Refining a nanobody against 4a-hydroxytetrahydrobiopterin dehydratase from Leptospira

The target was 4a-hydroxytetrahydrobiopterin dehydratase from Leptospira, an enzyme that helps recycle the tetrahydrobiopterin cofactor; the chain used here may be one domain of it. The binder was a nanobody, a single antibody domain that reaches its target mainly through three loops, CDR1, CDR2 and CDR3. All structures and all binding outcomes described here were computed; none was measured.

Target sequence: MDPSELERIKKRIPSGWEIVSPEEIPVLEKTFHFTSYRSAVEFVNALAAIAEKMDHHPDLILRYNTVKVEVTTHSKKAITELDLSFVEKTEEVFLAL

Starting nanobody sequence: QVQLVESGGGLAQAGGSLRLSCAASGRTDSISSTAWFRQPPGKEREFVAAGFWSLDLTYYADSVKGRFTISRDNAKNTVYLQMNSLKPEDTAVYYCAAAGKSRFRREGWKIYWGQGTQVTVSS

This is the structural model for those sequences.
């Protein structure tokens, strides 16, 4: 990823999100914490609905009280506007639940 | 500056219906999603329904799915919760909440809450 594009993306992502680059493909990643497993499951279900509506799907790792969200545009091997939009909707869901 | 005012609560019988309203005022153009929560007597506040308006997507808690409908009237800056087939378990104070982002700086998310409206469902 171009260093100047990386800085541009960093300015646009919400607090707590990280850019990780496994195998040189940049991915937006954040772990969300919940007071119960039920709340974490509700979060996953809401994100699944958003993913279907956007036709853009993250990797979701559900644990007892956490959900790790990872999103990238695999076909472009890059972070795109779809990823940034998904991240914003993820924050909206977290605030609503 | 967004203010939310709920209305439409009251007493209903089991099997009945009520429609709650959440009127928004102030900087309403920053609101991207709206949700309803409820707090039953002696219990924690729980999620009921949400609208993600830019996606034209609504989402419901399992306990209300098929009975409650969230909707919005953009012209009136008002969100509604239509509650049908009411049960005594639906008795709660209902709150609307709205999420909006800073008009200039993007990570500045803000949640606004109404003061709540009481819904009581008798058997």
């Amino acid at each position: 990823m171009d260093p100047s594009e990386l800085e541009r993306i960093k300015k646009r992502i919400p607090s707590g999100w990280e850019i990780v680059s496994p195998e040189e493909i940049p991915v937006l990643e954040k772990t969300f914490h919940f007071t119960s497993y039920r709340s974490a499951v509700e979060f996953v279900n809401a994100l699944a609905a958003i993913a279907e509506k956007m036709d853009h799907h993250p990797d979701l790792i559900l644990r007892y009280n956490t959900v790790k969200v990872e999103v990238t545009t695999h076909s472009k091997k890059a972070i795109t506007e779809l990823d940034l939009s998904f991240v914003e909707k993820t924050e909206e869901v977290f605030l609503a639940l | 500056q967004v203010q939310l005012v709920e209305s439409g609560g009251g007493l209903a019988q089991a099997g009945g219906s009520l429609r709650l309203s959440c009127a928004a005022s102030g900087r309403t153009d920053s609101i991207s999603s709206t949700a309803w929560f409820r707090q039953p007597p002696g219990k924690e506040r729980e999620f009921v329904a949400a609208g993600f308006w830019s996606l034209d997507l609504t989402y419901y808690a399992d306990s209300v799915k098929g009975r409650f409908t969230i909707s919005r009237d953009n012209a009136k800056n008002t969100v509604y919760l239509q509650m049908n087939s009411l049960k005594p378990e639906d008795t709660a104070v209902y709150y609307c909440a709205a999420a909006g982002k800073s008009r200039f700086r993007r990570e500045g998310w803000k949640i606004y809450w109404g003061q709540g409206t009481q819904v009581t469902v008798s058997s």

Residues were numbered sequentially along each chain as shown, not by an antibody scheme.

The site lay mostly on two helical stretches of the target. One offered Asn45, Ala46, Ala49 and Ile50, a largely greasy surface. The other ran from Glu88 to Ala96, mixing acidic residues (Glu88, Glu91, Glu92) with Lys89 and the nonpolar Val93, Leu95 and Ala96, and Leu97 followed just after it. In the starting model, CDR1 serines Ser32 and Ser33 hydrogen-bonded to Glu92. CDR2 supplied Phe52, Leu55, Leu57 and Tyr59 for packing and Ser54 for a hydrogen bond to Lys89. CDR3 supplied Lys101, in a salt bridge with Glu88, and Trp109, against Glu91, Glu92 and Leu95. Each mutant below was built on the baseline, meaning the best design so far.

Mutant 1. S32V, when placed in the baseline, was predicted to shift binding to the target unfavorably, so the baseline stayed as it was. Ser32, in CDR1, had hydrogen-bonded to target Glu92. Valine's side chain cannot form such a bond, which may have been the cost. The model did not settle on a reliable placement for this mutant, so its new contacts are unknown.

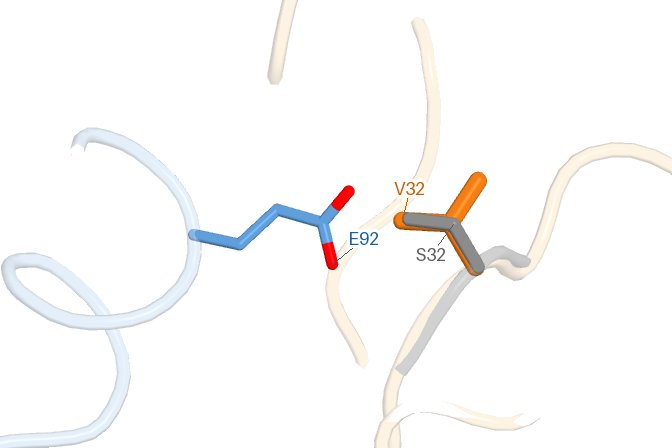
S32V, laid onto the earlier design's pose, with the old side chain in gray, the new one in orange and target residue Glu92 in blue. Each close-up shows one of several predicted models, with close polar atoms joined by dashes; only those that persist from model to model count as bonds in the text.

Mutant 2. Per the model, F52Q/L55Y probably lowered affinity for the target, and the baseline was kept. Both positions sat in CDR2, where Phe52 packed on target Glu92 and Val93, and Leu55 on Ile50 and Lys89. Glutamine put a polar group where an aromatic ring had been, a plausible loss beside Val93. The pose was uncertain, and with two changes made together neither could be blamed alone.

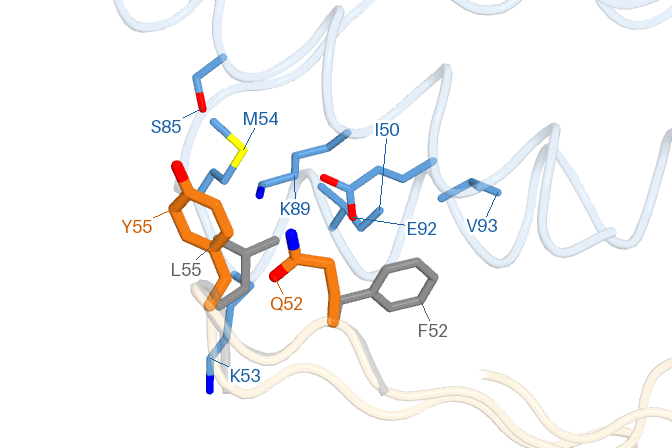
F52Q/L55Y, laid onto the earlier design's pose, near target residues Ile50, Lys89, Glu92 and Val93.

Mutant 3. The predicted affinity conferred by S32P trailed that of the baseline, which was retained. The change again removed the CDR1 serine that had hydrogen-bonded to target Glu92. Proline's side chain, like valine's, has no polar group to replace that bond, a likely part of the problem. The complex was not modelled with confidence, so nothing firmer can be said.

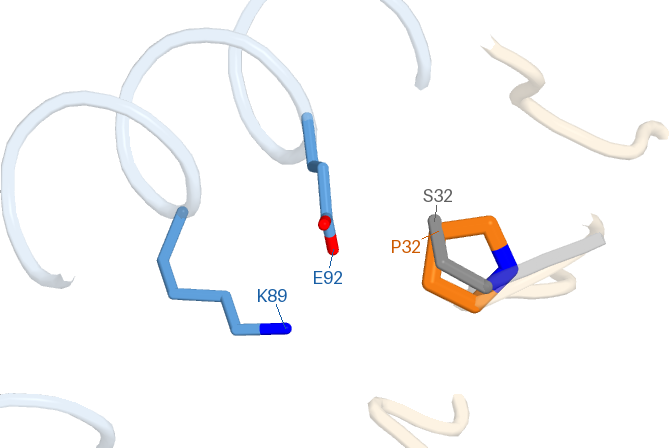
S32P in CDR1, with target residues Lys89 and Glu92.

Mutant 4. Given I111R, the mutant was expected to surpass the baseline by far in binding the target, and it became the new baseline. Ile111, near the end of CDR3, had made only marginal contact with target Leu95. Arg111 hydrogen-bonded through its side chain to the backbone of Leu95 and Ala96 while also packing on both residues. A long side chain with a polar end could plausibly do both jobs. Elsewhere, the backbone of Ser33 gained a hydrogen bond to Glu92, Phe52 reached Ile50 and Ala99 touched Leu95, while Phe37 lost its packing on Ala96.

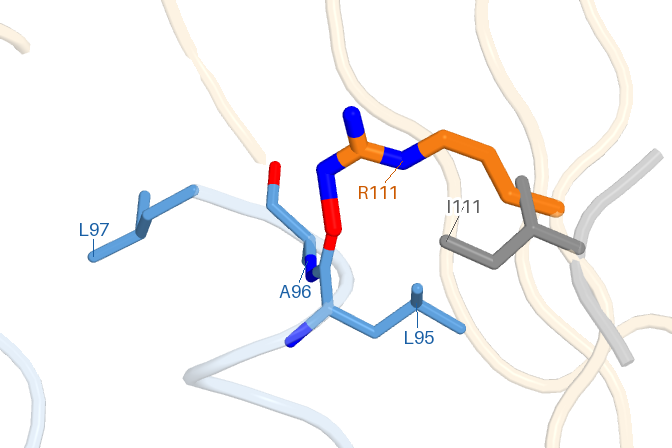
I111R in CDR3, with target residues Leu95, Ala96 and Leu97.

Mutant 5. With S32V now tried beside Arg111, the complex was predicted to be less stable, and the change was not carried forward. This time the pose was clear enough to read. Val32 packed on target Glu92 in place of the serine's hydrogen bond. Ser33 lost both its side-chain and its backbone hydrogen bonds to Glu92, and Leu55 lost its contact with Met54. The lost polar contacts with an acidic residue were the likely cost.

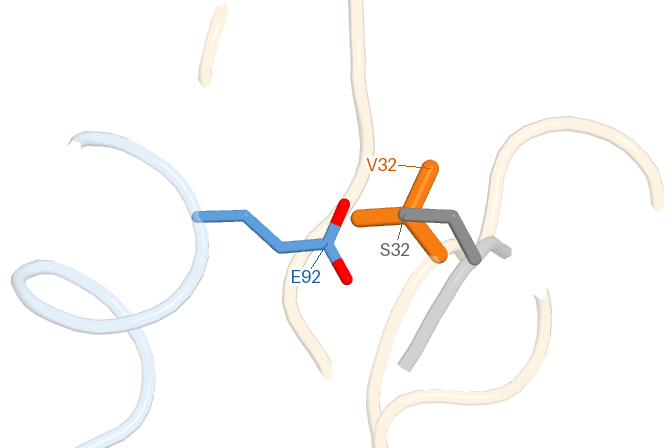
S32V in the Arg111 background, with target residue Glu92.

Mutant 6. K101R/W109F, when placed in the baseline, was predicted to leave binding to the target about where it was, and the baseline was not replaced. In CDR3, Arg101 kept the salt bridge that Lys101 had made with target Glu88. Phe109 packed on Glu91, Glu92 and Leu95, just as Trp109 had. Each swap preserved the character of the side chain, positive for positive and aromatic for aromatic, which fits the small effect. Ala99 did lose its touch on Leu95.

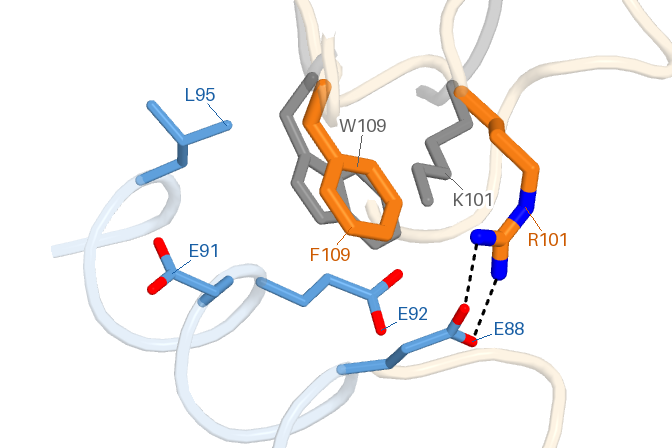
K101R/W109F in CDR3, with target residues Glu88, Glu91, Glu92 and Leu95.

Mutant 7. Per the model, F52Y probably lowered affinity for the target by a large margin, and the baseline stood. By this stage Phe52 packed on target Ile50, Glu92, Val93 and Ala96. Tyrosine kept the ring but added a hydroxyl group, and a polar group may have been poorly tolerated among those mostly nonpolar neighbors. The model gave no dependable position for the new side chain, so this remains an inference.

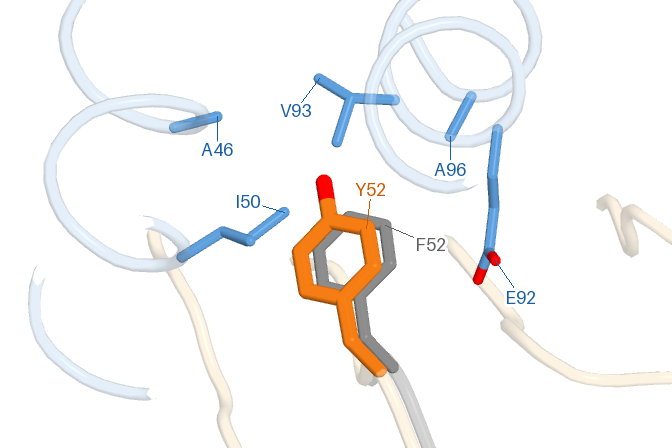
F52Y in CDR2, with target residues Ala46, Ile50, Glu92, Val93 and Ala96.

Mutant 8. The predicted affinity conferred by F52Y/L57N trailed far behind that of the baseline, which was unchanged. Tyr52 appeared again, now with a second CDR2 change. Leu57 had packed on target Ala49 and Ile50, and asparagine offered a polar side chain to that nonpolar pair. That was a plausible further cost, but F52Y alone had already fared far worse, so the share due to L57N could not be separated. The pose was again unreliable.

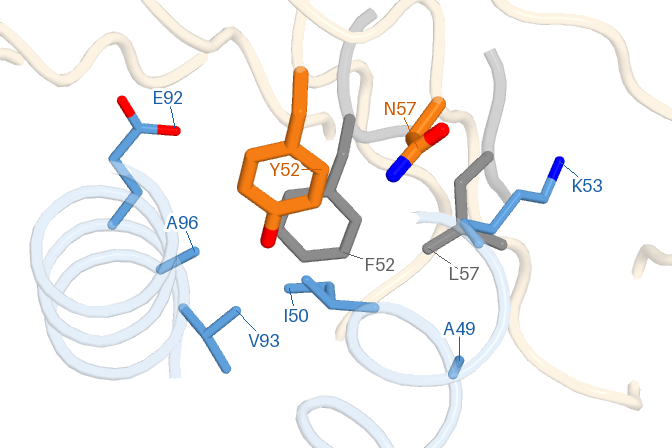
F52Y/L57N in CDR2, with target residues Ala49, Ile50, Glu92, Val93 and Ala96.

Mutant 9. Given R105P/W109V, the mutant was expected to surpass the baseline in binding the target, and it became the new baseline. Arg105, in CDR3, had held no steady contact; Pro105 packed on target Arg12. Removing a positive charge close to a positively charged residue may have helped. Val109 still packed on Glu91, Glu92 and Leu95, as the tryptophan had. Phe37 regained Ala96 but lost Leu97, Tyr59 reached Leu97, and Ser33 lost its backbone hydrogen bond to Glu92. The two changes were not tested apart.

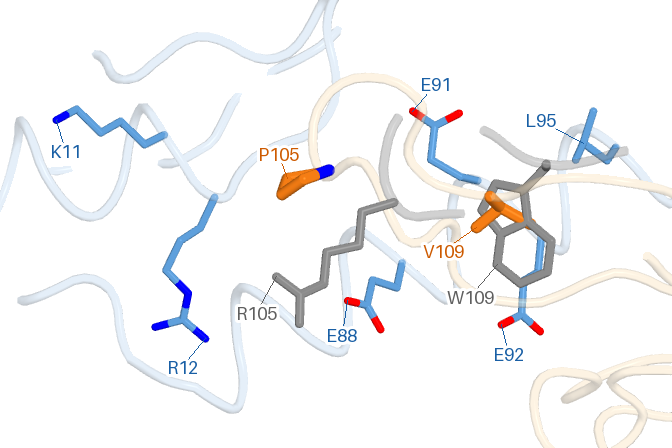
R105P/W109V in CDR3, with target residues Lys11, Arg12, Glu91, Glu92 and Leu95.

Mutant 10. With S33K acquired by the binder, the complex was predicted to be far less stable, and the baseline was kept. Ser33, in CDR1, had hydrogen-bonded to target Glu92. Lysine carries a charge that should, on paper, attract glutamate, so charge alone did not account for the result. Its much greater size in place of a small serine was the likelier difficulty, though the model offered no trustworthy pose to confirm it.

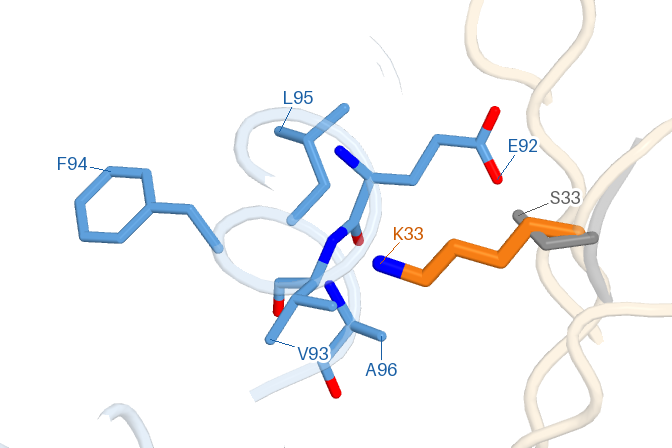
S33K, laid onto the earlier design's pose, with target residues Glu92, Val93, Leu95 and Ala96.

Mutant 11. S32V/D56N, when placed in the baseline, was predicted to shift binding to the target favorably, and it was carried forward. Val32 packed on target Glu92, and the hydrogen bonds from Ser32 and Ser33 to that residue were lost. In CDR2, the backbone of Asp56 had hydrogen-bonded to Lys53, whereas Asn56 made only slight contact there. Against these losses, Ala35 and Phe52 gained packing on Ala96, and Phe37 on Leu97. Added nonpolar contact may have outweighed the lost polar ones. S32V had fared worse in two earlier baselines, and whether D56N or the altered background made the difference was not isolated.

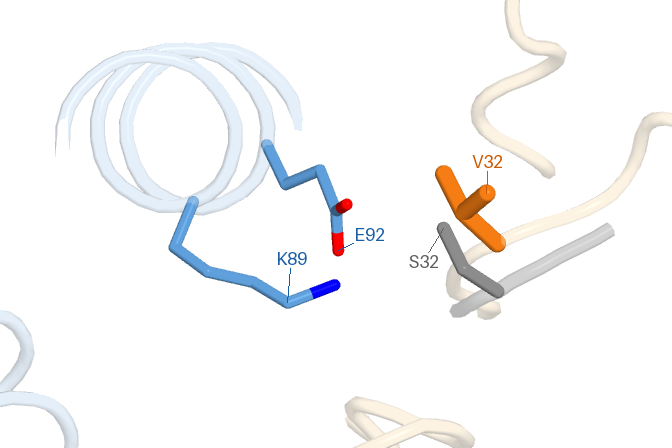
S32V/D56N, showing the change at position 32 with target residues Lys89 and Glu92.

Mutant 12. Per the model, R111F probably lowered affinity for the target by a large margin, and the baseline kept its arginine. Arg111 had hydrogen-bonded to the backbone of target Leu95 and packed on the same residue. Phenylalanine could in principle pack, but its side chain has nothing with which to form that hydrogen bond, a likely reason for the drop. No confident placement was obtained for Phe111.

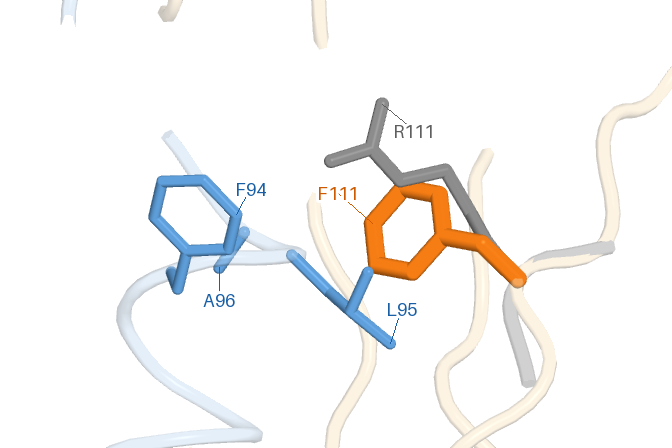
R111F, laid onto the earlier design's pose, with target residues Phe94, Leu95 and Ala96.

Mutant 13. The predicted affinity conferred by D29S roughly equaled that of the baseline, which was left in place. Asp29, in CDR1, had no steady contact with the target, and neither did Ser29. Losing a negative charge there seemed to matter little, as might be expected of a residue away from the interface.

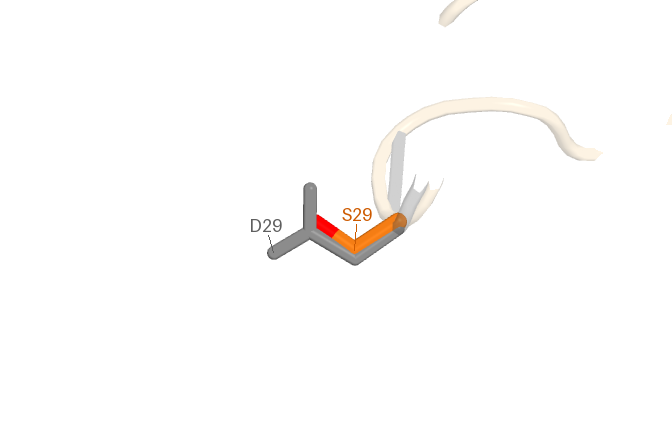
D29S in CDR1, where no target residue was close enough to be drawn.

Mutant 14. Given F52L/L57V, the mutant was expected to fall far short of the baseline in binding the target, and it was set aside. Both new CDR2 side chains were nonpolar, so polarity was not the issue here. Each was smaller than the one it replaced, and leucine also lacked the aromatic ring with which Phe52 had packed on target Ile50, Glu92, Val93 and Ala96. Leu57 had covered Ala49 and Ile50. Lost bulk was a plausible cause, but the pose was unclear and the two effects were not separated.

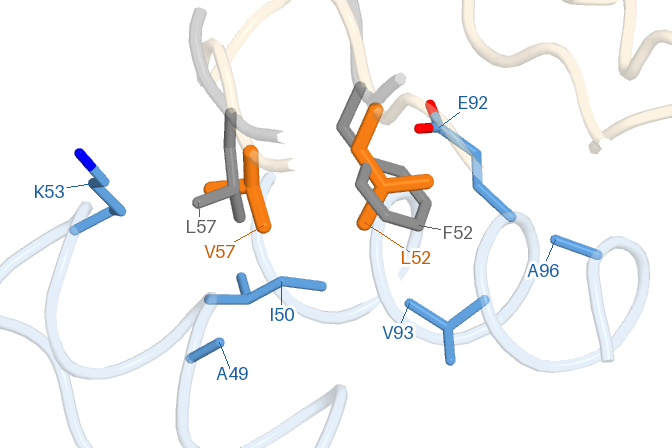
F52L/L57V in CDR2, with target residues Ala49, Ile50, Glu92, Val93 and Ala96.

Mutant 15. With S54Y/L57K acquired by the binder, the complex was predicted to be far less stable, and the baseline held. Ser54, in CDR2, had hydrogen-bonded to target Lys89, and Leu57 had packed on Ala49 and Ile50. Lysine placed a charge against that nonpolar pair, a likely penalty, while tyrosine was far bulkier than serine. The model could not place the mutant reliably, and the changes came together, so neither could be singled out.

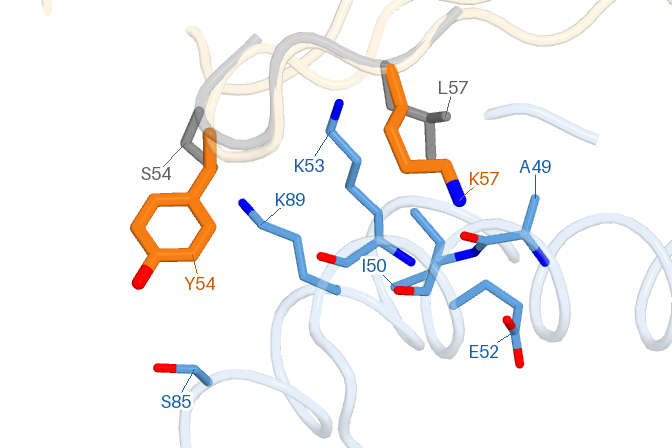
S54Y/L57K, laid onto the earlier design's pose, with target residues Ala49, Ile50 and Lys89.

Mutant 16. A99I, when placed in the baseline, was predicted to shift binding to the target favorably, and it was accepted. Ala99, in CDR3, had made only a faint contact with target Leu95. Ile99 packed on Glu92, Leu95 and Ala96, and its larger nonpolar side chain probably suited the two nonpolar residues among them. Ser33 also regained a hydrogen bond to Glu92, and Tyr59 gained packing on Ala49.

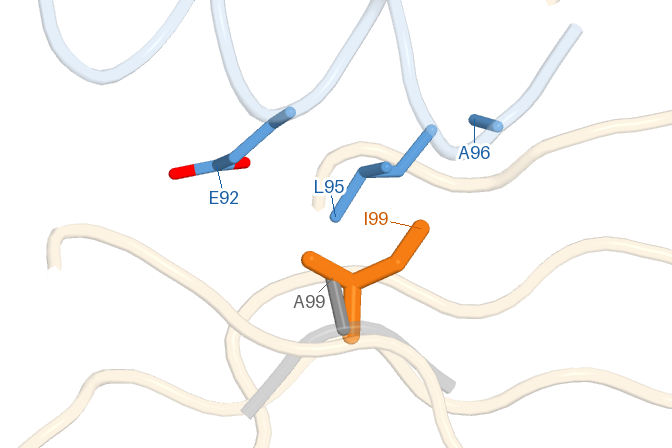
A99I in CDR3, with target residues Glu92, Leu95 and Ala96.

The A99I mutant was the overall best. It combined S32V, D56N, A99I, R105P, W109V and I111R, and it was predicted to bind far better than the starting nanobody, with a confidently modelled interface.

Final nanobody sequence: QVQLVESGGGLAQAGGSLRLSCAASGRTDSIVSTAWFRQPPGKEREFVAAGFWSLNLTYYADSVKGRFTISRDNAKNTVYLQMNSLKPEDTAVYYCAAIGKSRFPREGVKRYWGQGTQVTVSS

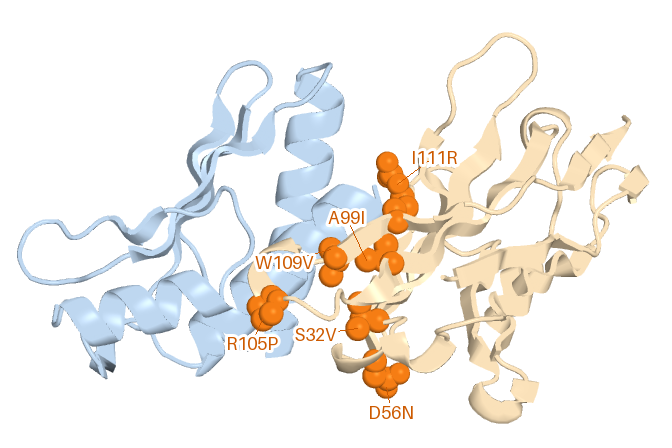
The whole final complex, with the target in pale blue, the binder in pale orange and the side chains that differ from the start as orange spheres.

What this target wanted from a binder, as the predictions favored it

The clearest preference was at binder position 111. Arginine there was favored strongly over both isoleucine and phenylalanine, which pointed to a long side chain able to hydrogen-bond to the backbone at target Leu95. Nearby, position 99 favored isoleucine over alanine, adding nonpolar cover over Leu95 and Ala96.

Position 52 favored phenylalanine. Tyrosine alone was predicted to be far worse, and glutamine and leucine also did poorly, though each came with a second change. Leu57 faced target Ala49 and Ile50, and every mutant that replaced it fared far worse. Because it never changed alone, keeping a sizable nonpolar residue there was a sensible precaution rather than a demonstrated need. The same caution applied to Leu55 and Ser54.

Around target Glu92, a small serine at position 33 was favored over lysine. Position 32 depended on context: valine was disfavored alone in two baselines but was part of a favored pair with D56N. Position 101 faced Glu88 and called for a positive charge, with lysine and arginine appearing interchangeable. Position 109 tolerated tryptophan, phenylalanine and valine, all nonpolar, though the replacements were tested only in pairs. Proline at 105, near Arg12, belonged to a favored pair, so its own share remained open.

The predictions therefore advised against polar or undersized side chains at position 52, bulk at position 33, and the loss of arginine at position 111. Changes away from the interface, such as the one at position 29, offered little.